The starting design is a 126-residue nanobody set against a Bacteroidota transposase, whose sequence here may represent a single domain.

Target sequence: MIGSNTRVCIYPKDVQRITGKTYRQARLYLNKVKDNLNKEPHQLISIEEFCGYSGLQMEHVLRCIVG

Starting nanobody: DVQLVESGGGLVQAGGSLRVSCAASGRTDSVDVFGWFRQAPGKEREFVAAINAFTDVTYYADSVKGRFTISRDSAKNTVYLQMNSLKPEDTAVYYCAAGLKGTRGTVPPPEKYNYWGQGTQVTVSS

Predicted complex (target, then binder):
């Protein structure tokens, strides 16, 4: 397990940092991911779920949001 | 609704190169993944390559890795498949496909793609 205090969820600004998309594009994408995972609007998206849906590598994503 | 139109197929000698294109129109903002599939006579349709429409992460069948490159031009809503070092076994009808849902770390099987083009014939002669 990567450190007990590491973030387990991904947010629009993380997606923006990872992909270079605008905040709006990142938010809309995460809403689409949430819909496809059958989540309710208030539920969070895990880093693992985001990587699985998007195809991005977990290690790459973790480097972009750690810090 | 998404419409897909392939073009660029033709006859090419073994070892040659060819680029096929897929022009997408309609509700293209709903597409999560574009894919290329191919079907040779008497065989099942097989996966060739896919590209995630948001992240541009690419996926390839083992049989084409290092020879084929999928790419897209989002401004033109066009997906490309550059085919190099072509072999006679690459002869097939090549289909463009679009899926409205991404994958959980894998390329969606053909039944998960919502929209398909009519195909473009690629023939590789020896």
């Amino acid at each position: 397990m990567i450190g007990s205090n590491t973030r387990v969820c991904i947010y629009p600004k993380d997606v923006q940092r990872i992909t270079g998309k605008t905040y709006r594009q990142a938010r809309l994408y995460l809403n689409k991911v949430k819909d496809n995972l059958n989540k309710e609007p208030h539920q969070l998206i895990s880093i693992e779920e985001f990587c699985g849906y998007s195809g991005l590598q977990m290690e790459h994503v973790l480097r972009c949001i750690v810090g | 609704d998404v419409q897909l139109v392939e073009s660029g197929g033709g006859l090419v000698q073994a070892g040659g190169s060819l680029r096929v294109s897929c022009a997408a129109s309609g509700r293209t903002d709903s597409v999560d993944v574009f894919g290329w599939f191919r079907q040779a006579p008497g065989k099942e349709r097989e996966f060739v390559a896919a590209i995630n429409a948001f992240t541009d992460v690419t996926y390839y069948a083992d049989s084409v890795k290092g020879r084929f490159t999928i790419s897209r031009d989002s401004a033109k809503n066009t997906v490309y498949l550059q085919m190099n070092s072509l072999k006679p076994e690459d002869t097939a009808v090549y289909y463009c496909a679009a899926g409205l849902k991404g994958t959980r770390g894998t390329v969606p099987p053909p039944e998960k793609y919502n929209y398909w083009g009519q195909g473009t014939q690629v023939t590789v002669s020896s």

Numbering runs sequentially along each chain, not by an antibody scheme. The nanobody's CDR1 reaches the target's helical Lys32 and Tyr53. CDR2 sets Phe54 against target Val15, Thr19, Lys21, Gln25 and Tyr29, and also lies along target Ser54 and the loop residues Gly55 and Leu56. CDR3 meets target Asn36, Gly52 and Tyr53, largely through backbone hydrogen bonds. None of these binders has been made or assayed, so every structure and binding effect is a prediction.

What does p.Phe54Gly/p.Arg104Lys, in CDR2 and CDR3, do to the nanobody? The mutant underperforms the parent sequence in silico and has no reliable pose. Glycine removes the ring that covers target Val15, Thr19 and Tyr29, a plausible cost. Lysine keeps the charge of binder Arg104, whose backbone pairs with target Gly52.

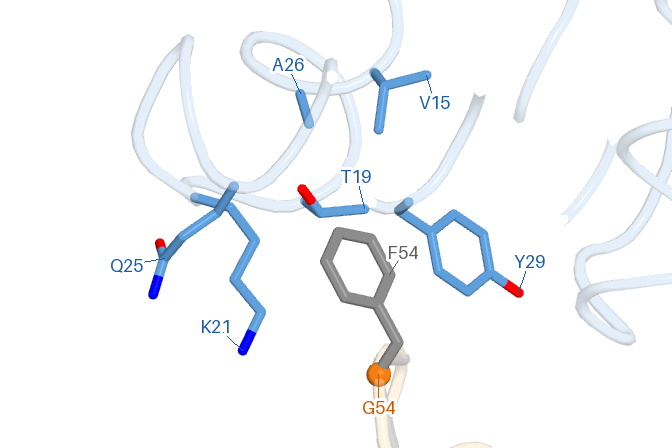
The p.Phe54Gly replacement is overlaid on the parent pose near target Val15, Thr19 and Tyr29, with the old side chain gray, the new one orange and target residues blue. In every panel, a dashed line is a polar contact in that particular model; the discussion ignores those that don't recur across predictions.

How does p.Val57Lys/p.Arg104Lys fare? It underperforms in silico, with an uncertain placement. Binder Val57 rests on target Gly55 and Leu56, an uncharged surface that may suit lysine poorly. Both mutants carrying Lys104 fall behind, though neither tests it alone.

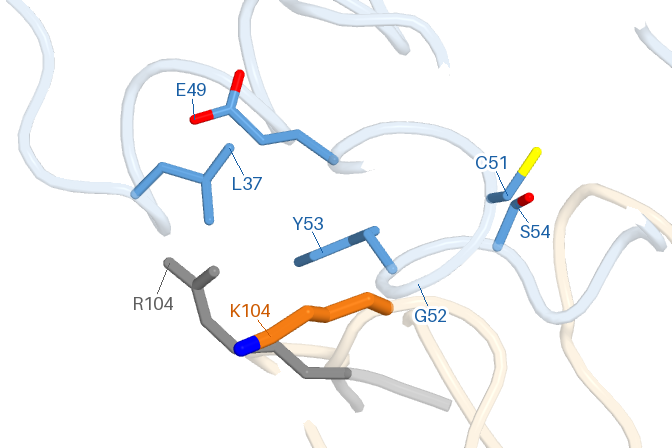
The p.Arg104Lys replacement is overlaid on the parent pose near target Glu49, Gly52 and Tyr53.

What follows from p.Thr55Tyr/p.Tyr59Ser, both in CDR2? In silico, the pair underperforms and cannot be placed with confidence. Binder Thr55 hydrogen-bonds to the target's Ser54 backbone and leans on Leu56, an arrangement that a long tyrosine probably cannot copy. Binder Tyr59 only grazes target Ser54 and Gly55, so it has less contact to lose.

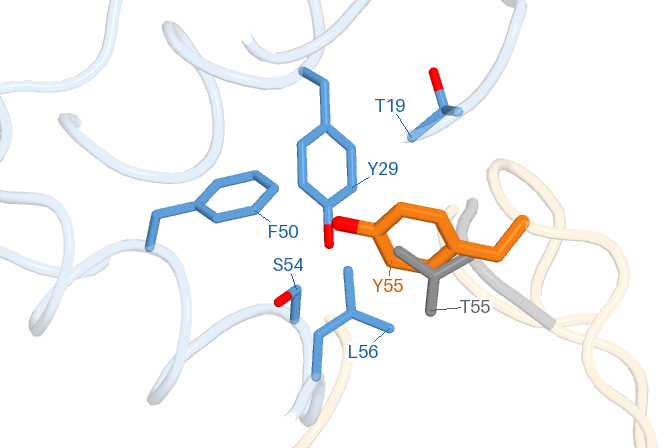
The p.Thr55Tyr replacement appears with target Tyr29, Ser54 and Leu56.

What happens with p.Phe54Val/p.Leu100Tyr? This mutant underperforms the parent sequence in silico, and its pose is unresolved. Valine is hydrophobic but may be too short to span the surface under binder Phe54. Tyrosine adds bulk in CDR3, where Leu100 merely brushes target Asn36 and Tyr53.

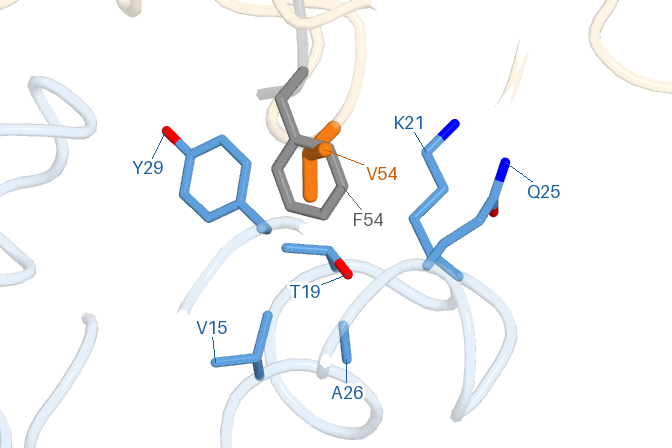
The p.Phe54Val replacement appears with target Val15, Thr19 and Tyr29.

And p.Phe54Tyr/p.Gly102Arg? The combination underperforms in silico, with no dependable model of the complex. Tyrosine retains the ring but brings a hydroxyl to a partly nonpolar patch. Binder Gly102 makes a backbone hydrogen bond to target Tyr53, and arginine there could bring positive charge near target Lys32. Either replacement might be responsible.

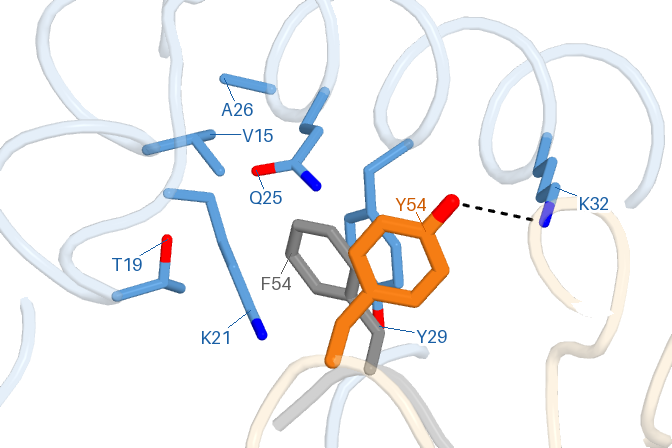
The p.Phe54Tyr replacement is shown beside target Val15, Lys21 and Tyr29.

What is the effect of two leucines, p.Phe54Leu/p.Arg104Leu? They underperform in silico and leave the docking uncertain. Leucine lacks the flat face that binder Phe54 offers target Tyr29 and its neighbors. At binder position 104 it removes a charge, but the parent's bond to target Gly52 uses only backbone, so it explains little.

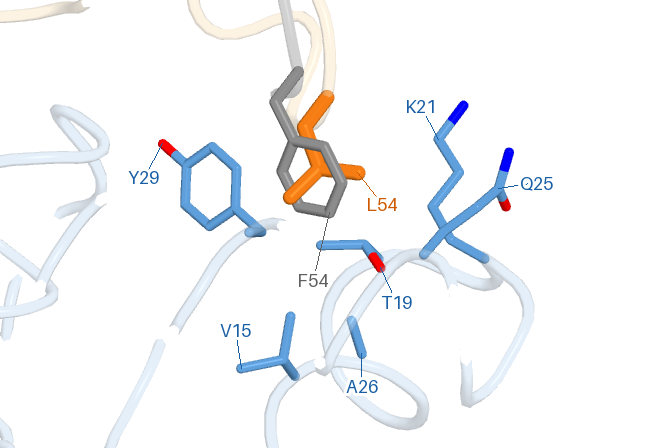
The p.Phe54Leu replacement is shown beside target Val15, Gln25 and Tyr29.

How does p.Asp32Lys/p.Lys101Phe, in CDR1 and CDR3, compare? It underperforms in silico without a trustworthy pose. Binder Asp32 forms a salt bridge with target Lys32 and a hydrogen bond with Tyr53, so reversing its charge probably turns attraction into repulsion. That obscures the effect of a ring in place of binder Lys101, which rests on target Asn36.

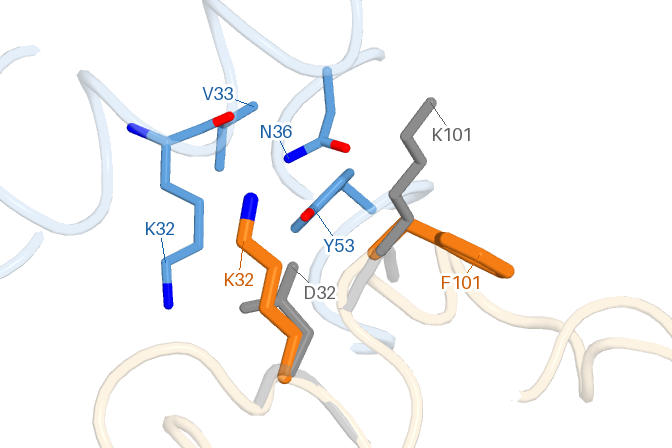
The p.Asp32Lys/p.Lys101Phe replacements are overlaid on the parent pose near target Lys32, Asn36 and Tyr53.

What comes of p.Gly102Tyr/p.Arg104Asp, both in CDR3? The mutant roughly matches the parent sequence in silico and is not adopted. Binder Tyr102 keeps the backbone hydrogen bond to target Tyr53 and adds packing against it, while Asp104 loses the backbone pairing with target Gly52. A gain and a loss may be cancelling.

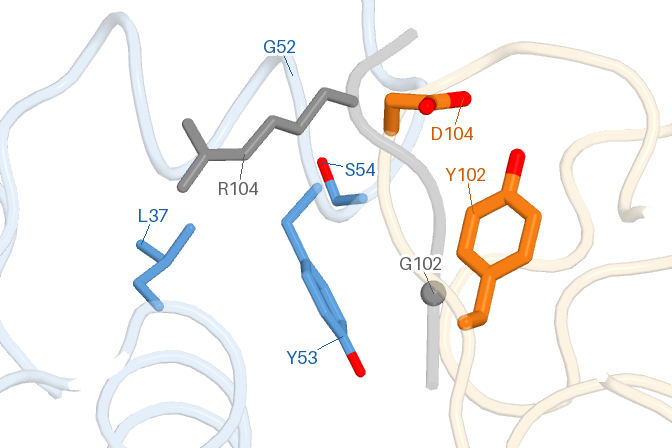
The p.Gly102Tyr/p.Arg104Asp replacements appear with target Gly52, Tyr53 and Ser54.

What about p.Gly99Ala/p.Gly102Leu in the same loop? It outperforms in silico by a wide margin and becomes the parent sequence. Binder Leu102 trades glycine's hydrogen bond to target Tyr53 for packing against Tyr29, Lys32, Val33, Asn36 and Tyr53. Their rings and aliphatic carbons form a pocket suited to a branched hydrophobic side chain.

Binder Leu100 also gains a backbone hydrogen bond to target Lys32, Thr55 settles against target Ser54, and Arg104 against target Tyr53, although binder Asp32 loses its hydrogen bond to that tyrosine. Filling the pocket is the likeliest explanation, but Ala99, with no steady contact, may help by stiffening the loop.

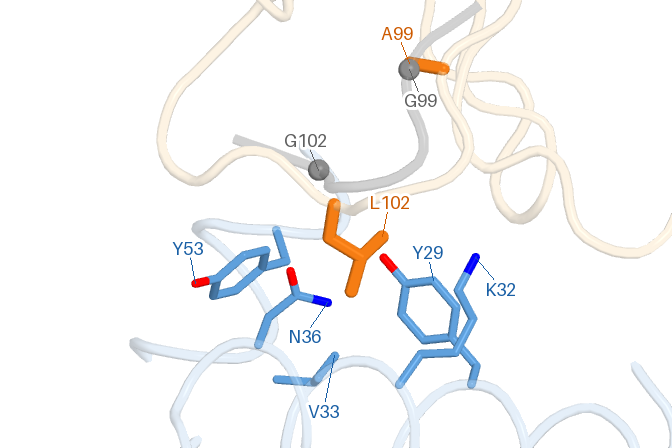
The p.Gly99Ala/p.Gly102Leu replacements appear with target Tyr29, Lys32, Val33, Asn36 and Tyr53.

Where does p.Asn52Gly/p.Gly105Tyr, in CDR2 and CDR3, land? It underperforms the new parent sequence heavily in silico. Binder position 52 loses its hydrogen bond to the target's Ser54 backbone, while Tyr105 keeps the backbone pairing with target Gly52 and packs there too. Binder Asp32 regains its bond to target Tyr53, but Leu100 loses its bond to target Lys32, and Leu102 withdraws from target Tyr29 and Lys32. CDR3 seems to be drawn partly out of the pocket.

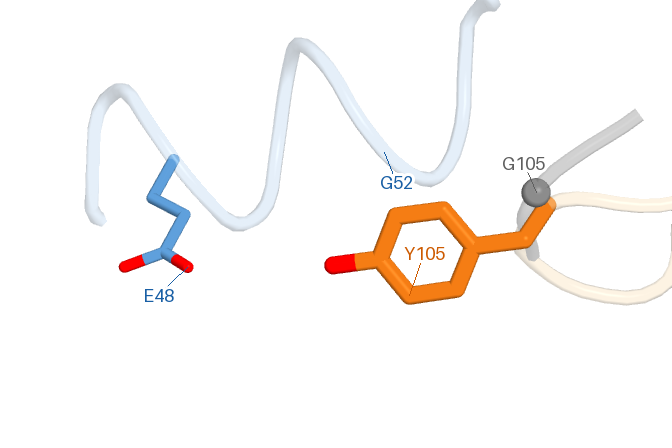
The p.Gly105Tyr replacement is shown beside target Glu48 and Gly52.

How does p.Ser30Tyr/p.Thr55Asp, in CDR1 and CDR2, perform? In silico it underperforms severely, with no credible pose. Binder Ser30 bonds to target Lys32 through its backbone, which a bulky ring might displace. Aspartate loses the hydroxyl and methyl with which binder Thr55 meets target Ser54 and Leu56, putting a charge beside a hydrophobic residue.

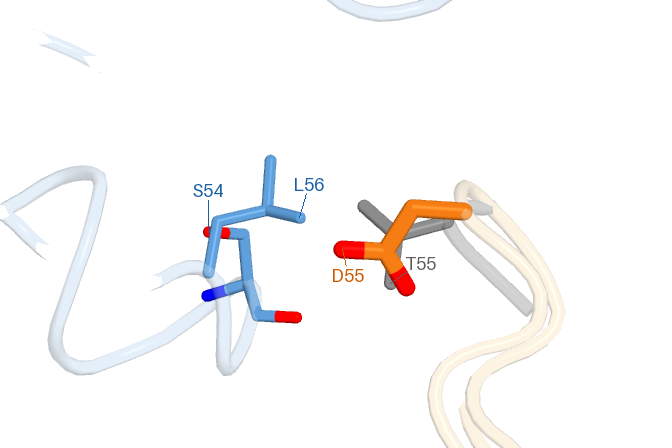
The p.Thr55Asp replacement is overlaid on the parent pose near target Ser54 and Leu56.

What results from p.Phe54Val/p.Leu102Phe? The mutant greatly underperforms in silico and cannot be positioned reliably. Valine again shrinks the binder's cover over target Val15 and Tyr29, while phenylalanine may fit awkwardly where Leu102 lies between target Val33 and Tyr53. Since Val54 already belongs to one losing mutant, Phe102 cannot be singled out.

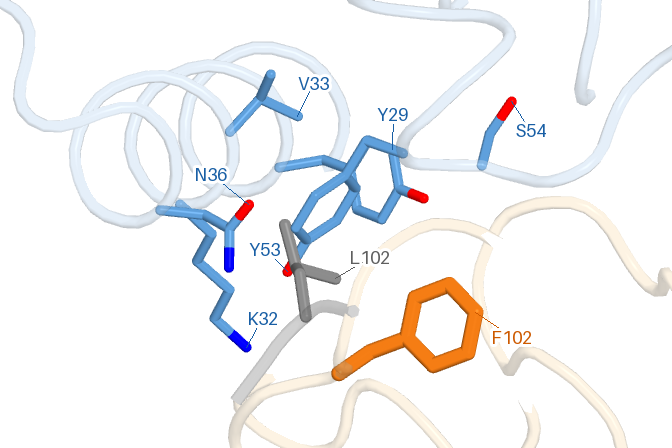
The p.Leu102Phe replacement appears with target Tyr29, Val33 and Tyr53.

What does p.Asn52Ile/p.Thr103Val, in CDR2 and CDR3, bring? It outperforms in silico, and both replacements are carried forward. Binder Ile52 gives up the hydrogen bond to the target's Ser54 backbone and only skims Tyr53, Ser54 and Gly55. Binder Val103, like the threonine before it, lightly touches target Gly52 and Tyr53. These contacts do not explain the gain, but the asparagine's bond appears dispensable.

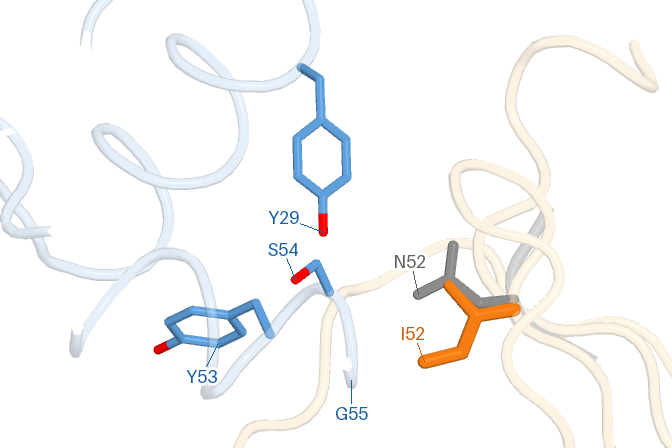
The p.Asn52Ile replacement appears with target Tyr29, Tyr53, Ser54 and Gly55.

And p.Lys101Ile/p.Pro109Leu, within CDR3? This pair outperforms in silico and becomes the parent sequence. Binder Lys101 has no steady contact by this stage, whereas Ile101 packs against target Tyr29, Lys32, Val33, Asn36 and Tyr53. It takes over the pocket from binder Leu102, which leaves target Lys32 and Val33.

Binder Val103 now packs on target Gly52 and Tyr53, and binder Asp29 gains a backbone hydrogen bond to target Lys32 as Leu100 loses its own. The loop appears to reseat around the isoleucine. Neither proline nor leucine at binder position 109 makes steady contact, though an effect on loop shape remains possible.

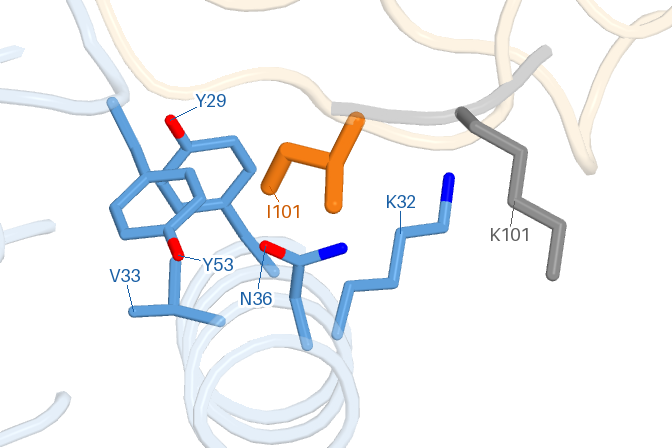
The p.Lys101Ile replacement is shown beside target Tyr29, Lys32, Val33, Asn36 and Tyr53.

How does p.Asp32Ser/p.Phe54Pro compare? It underperforms sharply in silico, leaving the pose in doubt. Binder Asp32 now packs on target Tyr29, which the shorter serine may not reach. Proline removes the ring lying on target Val15, Lys21, Gln25 and Tyr29 and constrains the CDR2 backbone, probably the larger disturbance.

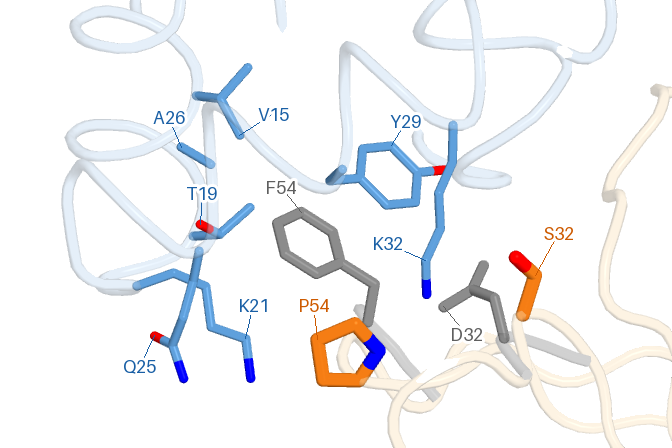
The p.Asp32Ser/p.Phe54Pro replacements are overlaid on the parent pose near target Val15, Tyr29 and Lys32.

What happens with p.Asp29Ile/p.Arg104Phe, in CDR1 and CDR3? In silico, the mutant underperforms. In this parent sequence, binder Arg104 hydrogen-bonds to the backbone of target Cys51, Gly55 and Leu56, where a helix ends. Phenylalanine keeps the backbone pairing with target Gly52 and packs on Gly55, but its ring cannot supply arginine's bonds. Binder position 29 also loses its backbone bond to target Lys32, and Val103 its packing on target Gly52, so the cost may be shared.

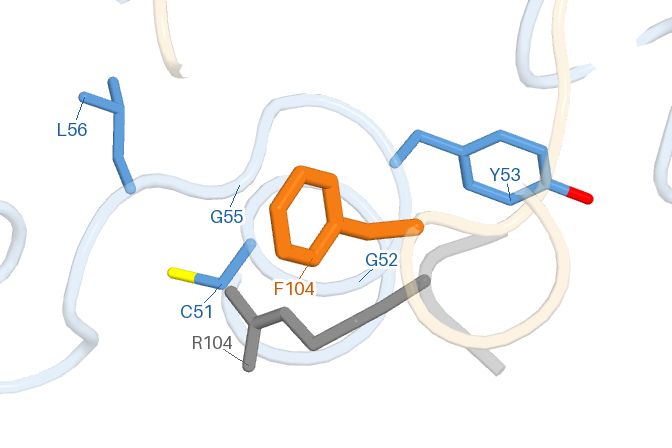
The p.Arg104Phe replacement appears with target Cys51, Gly52, Gly55 and Leu56.

What is the effect of p.Val57Leu/p.Ile101Gln? It underperforms by a large margin in silico, with no secure placement. Glutamine puts a polar amide where binder Ile101 fills the pocket around target Val33 and Tyr53, the likelier problem. Leucine may also crowd target Gly55, on which binder Val57 rests.

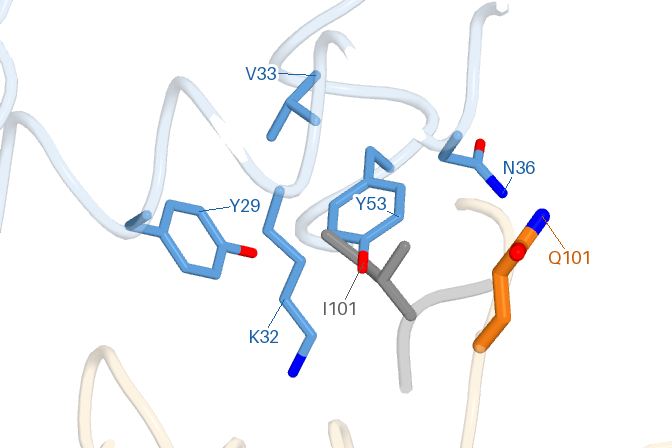
The p.Ile101Gln replacement appears with target Tyr29, Val33 and Tyr53.

How does p.Ser30Gly/p.Leu102Met fare? It underperforms the parent sequence in silico. Before and after, binder position 30 only grazes target Lys32, and position 102 only grazes target Gly52 and Tyr53. Binder Asp29 does lose its backbone bond to target Lys32, perhaps because the neighboring glycine loosens CDR1.

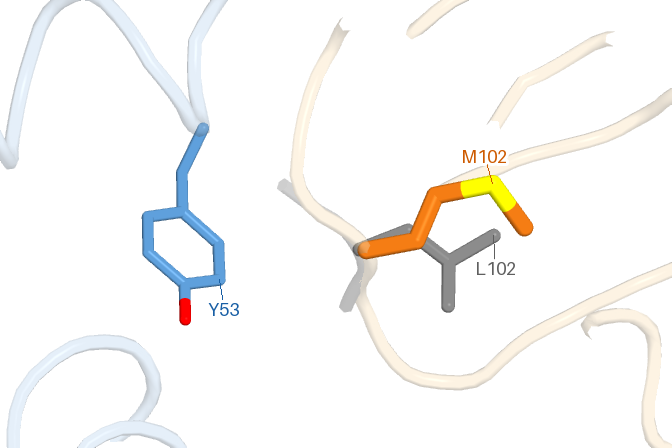
The p.Leu102Met replacement is shown beside target Tyr53.

The best design overall carries p.Asn52Ile/p.Gly99Ala/p.Lys101Ile/p.Gly102Leu/p.Thr103Val/p.Pro109Leu. It far outperforms the starting nanobody in silico, with a confidently modelled interface.

Final nanobody: DVQLVESGGGLVQAGGSLRVSCAASGRTDSVDVFGWFRQAPGKEREFVAAIIAFTDVTYYADSVKGRFTISRDSAKNTVYLQMNSLKPEDTAVYYCAAALILVRGTVPLPEKYNYWGQGTQVTVSS

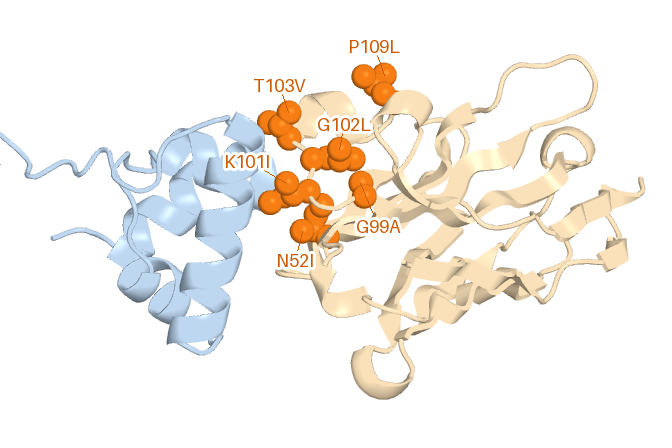
The final complex shows the target in pale blue and the binder in pale orange, with side chains that differ from the start as orange spheres.

For this target, the predictions favor a branched hydrophobic side chain in the pocket formed by Tyr29, Lys32, Val33, Asn36 and Tyr53. Binder Ile101 supplies it, with Val103 packing nearby on target Gly52 and Tyr53. They also favor phenylalanine at binder position 54, over target Val15, Lys21, Gln25 and Tyr29, since every mutant replacing it falls behind.

Along target Cys51 to Leu56, the preferred partners are binder Arg104 for hydrogen bonds to exposed backbone, Thr55 for a hydroxyl with compact packing, and the small hydrophobic Val57. In CDR1, binder Asp29 bonds through its backbone to target Lys32, and Asp32 rests on target Tyr29.

The predictions argue against polar groups in the pocket, positive charge facing target Lys32, bulk or charge at binder position 55, and a large ring at 105. Because every mutant combines two replacements, these preferences remain inferences from pairs.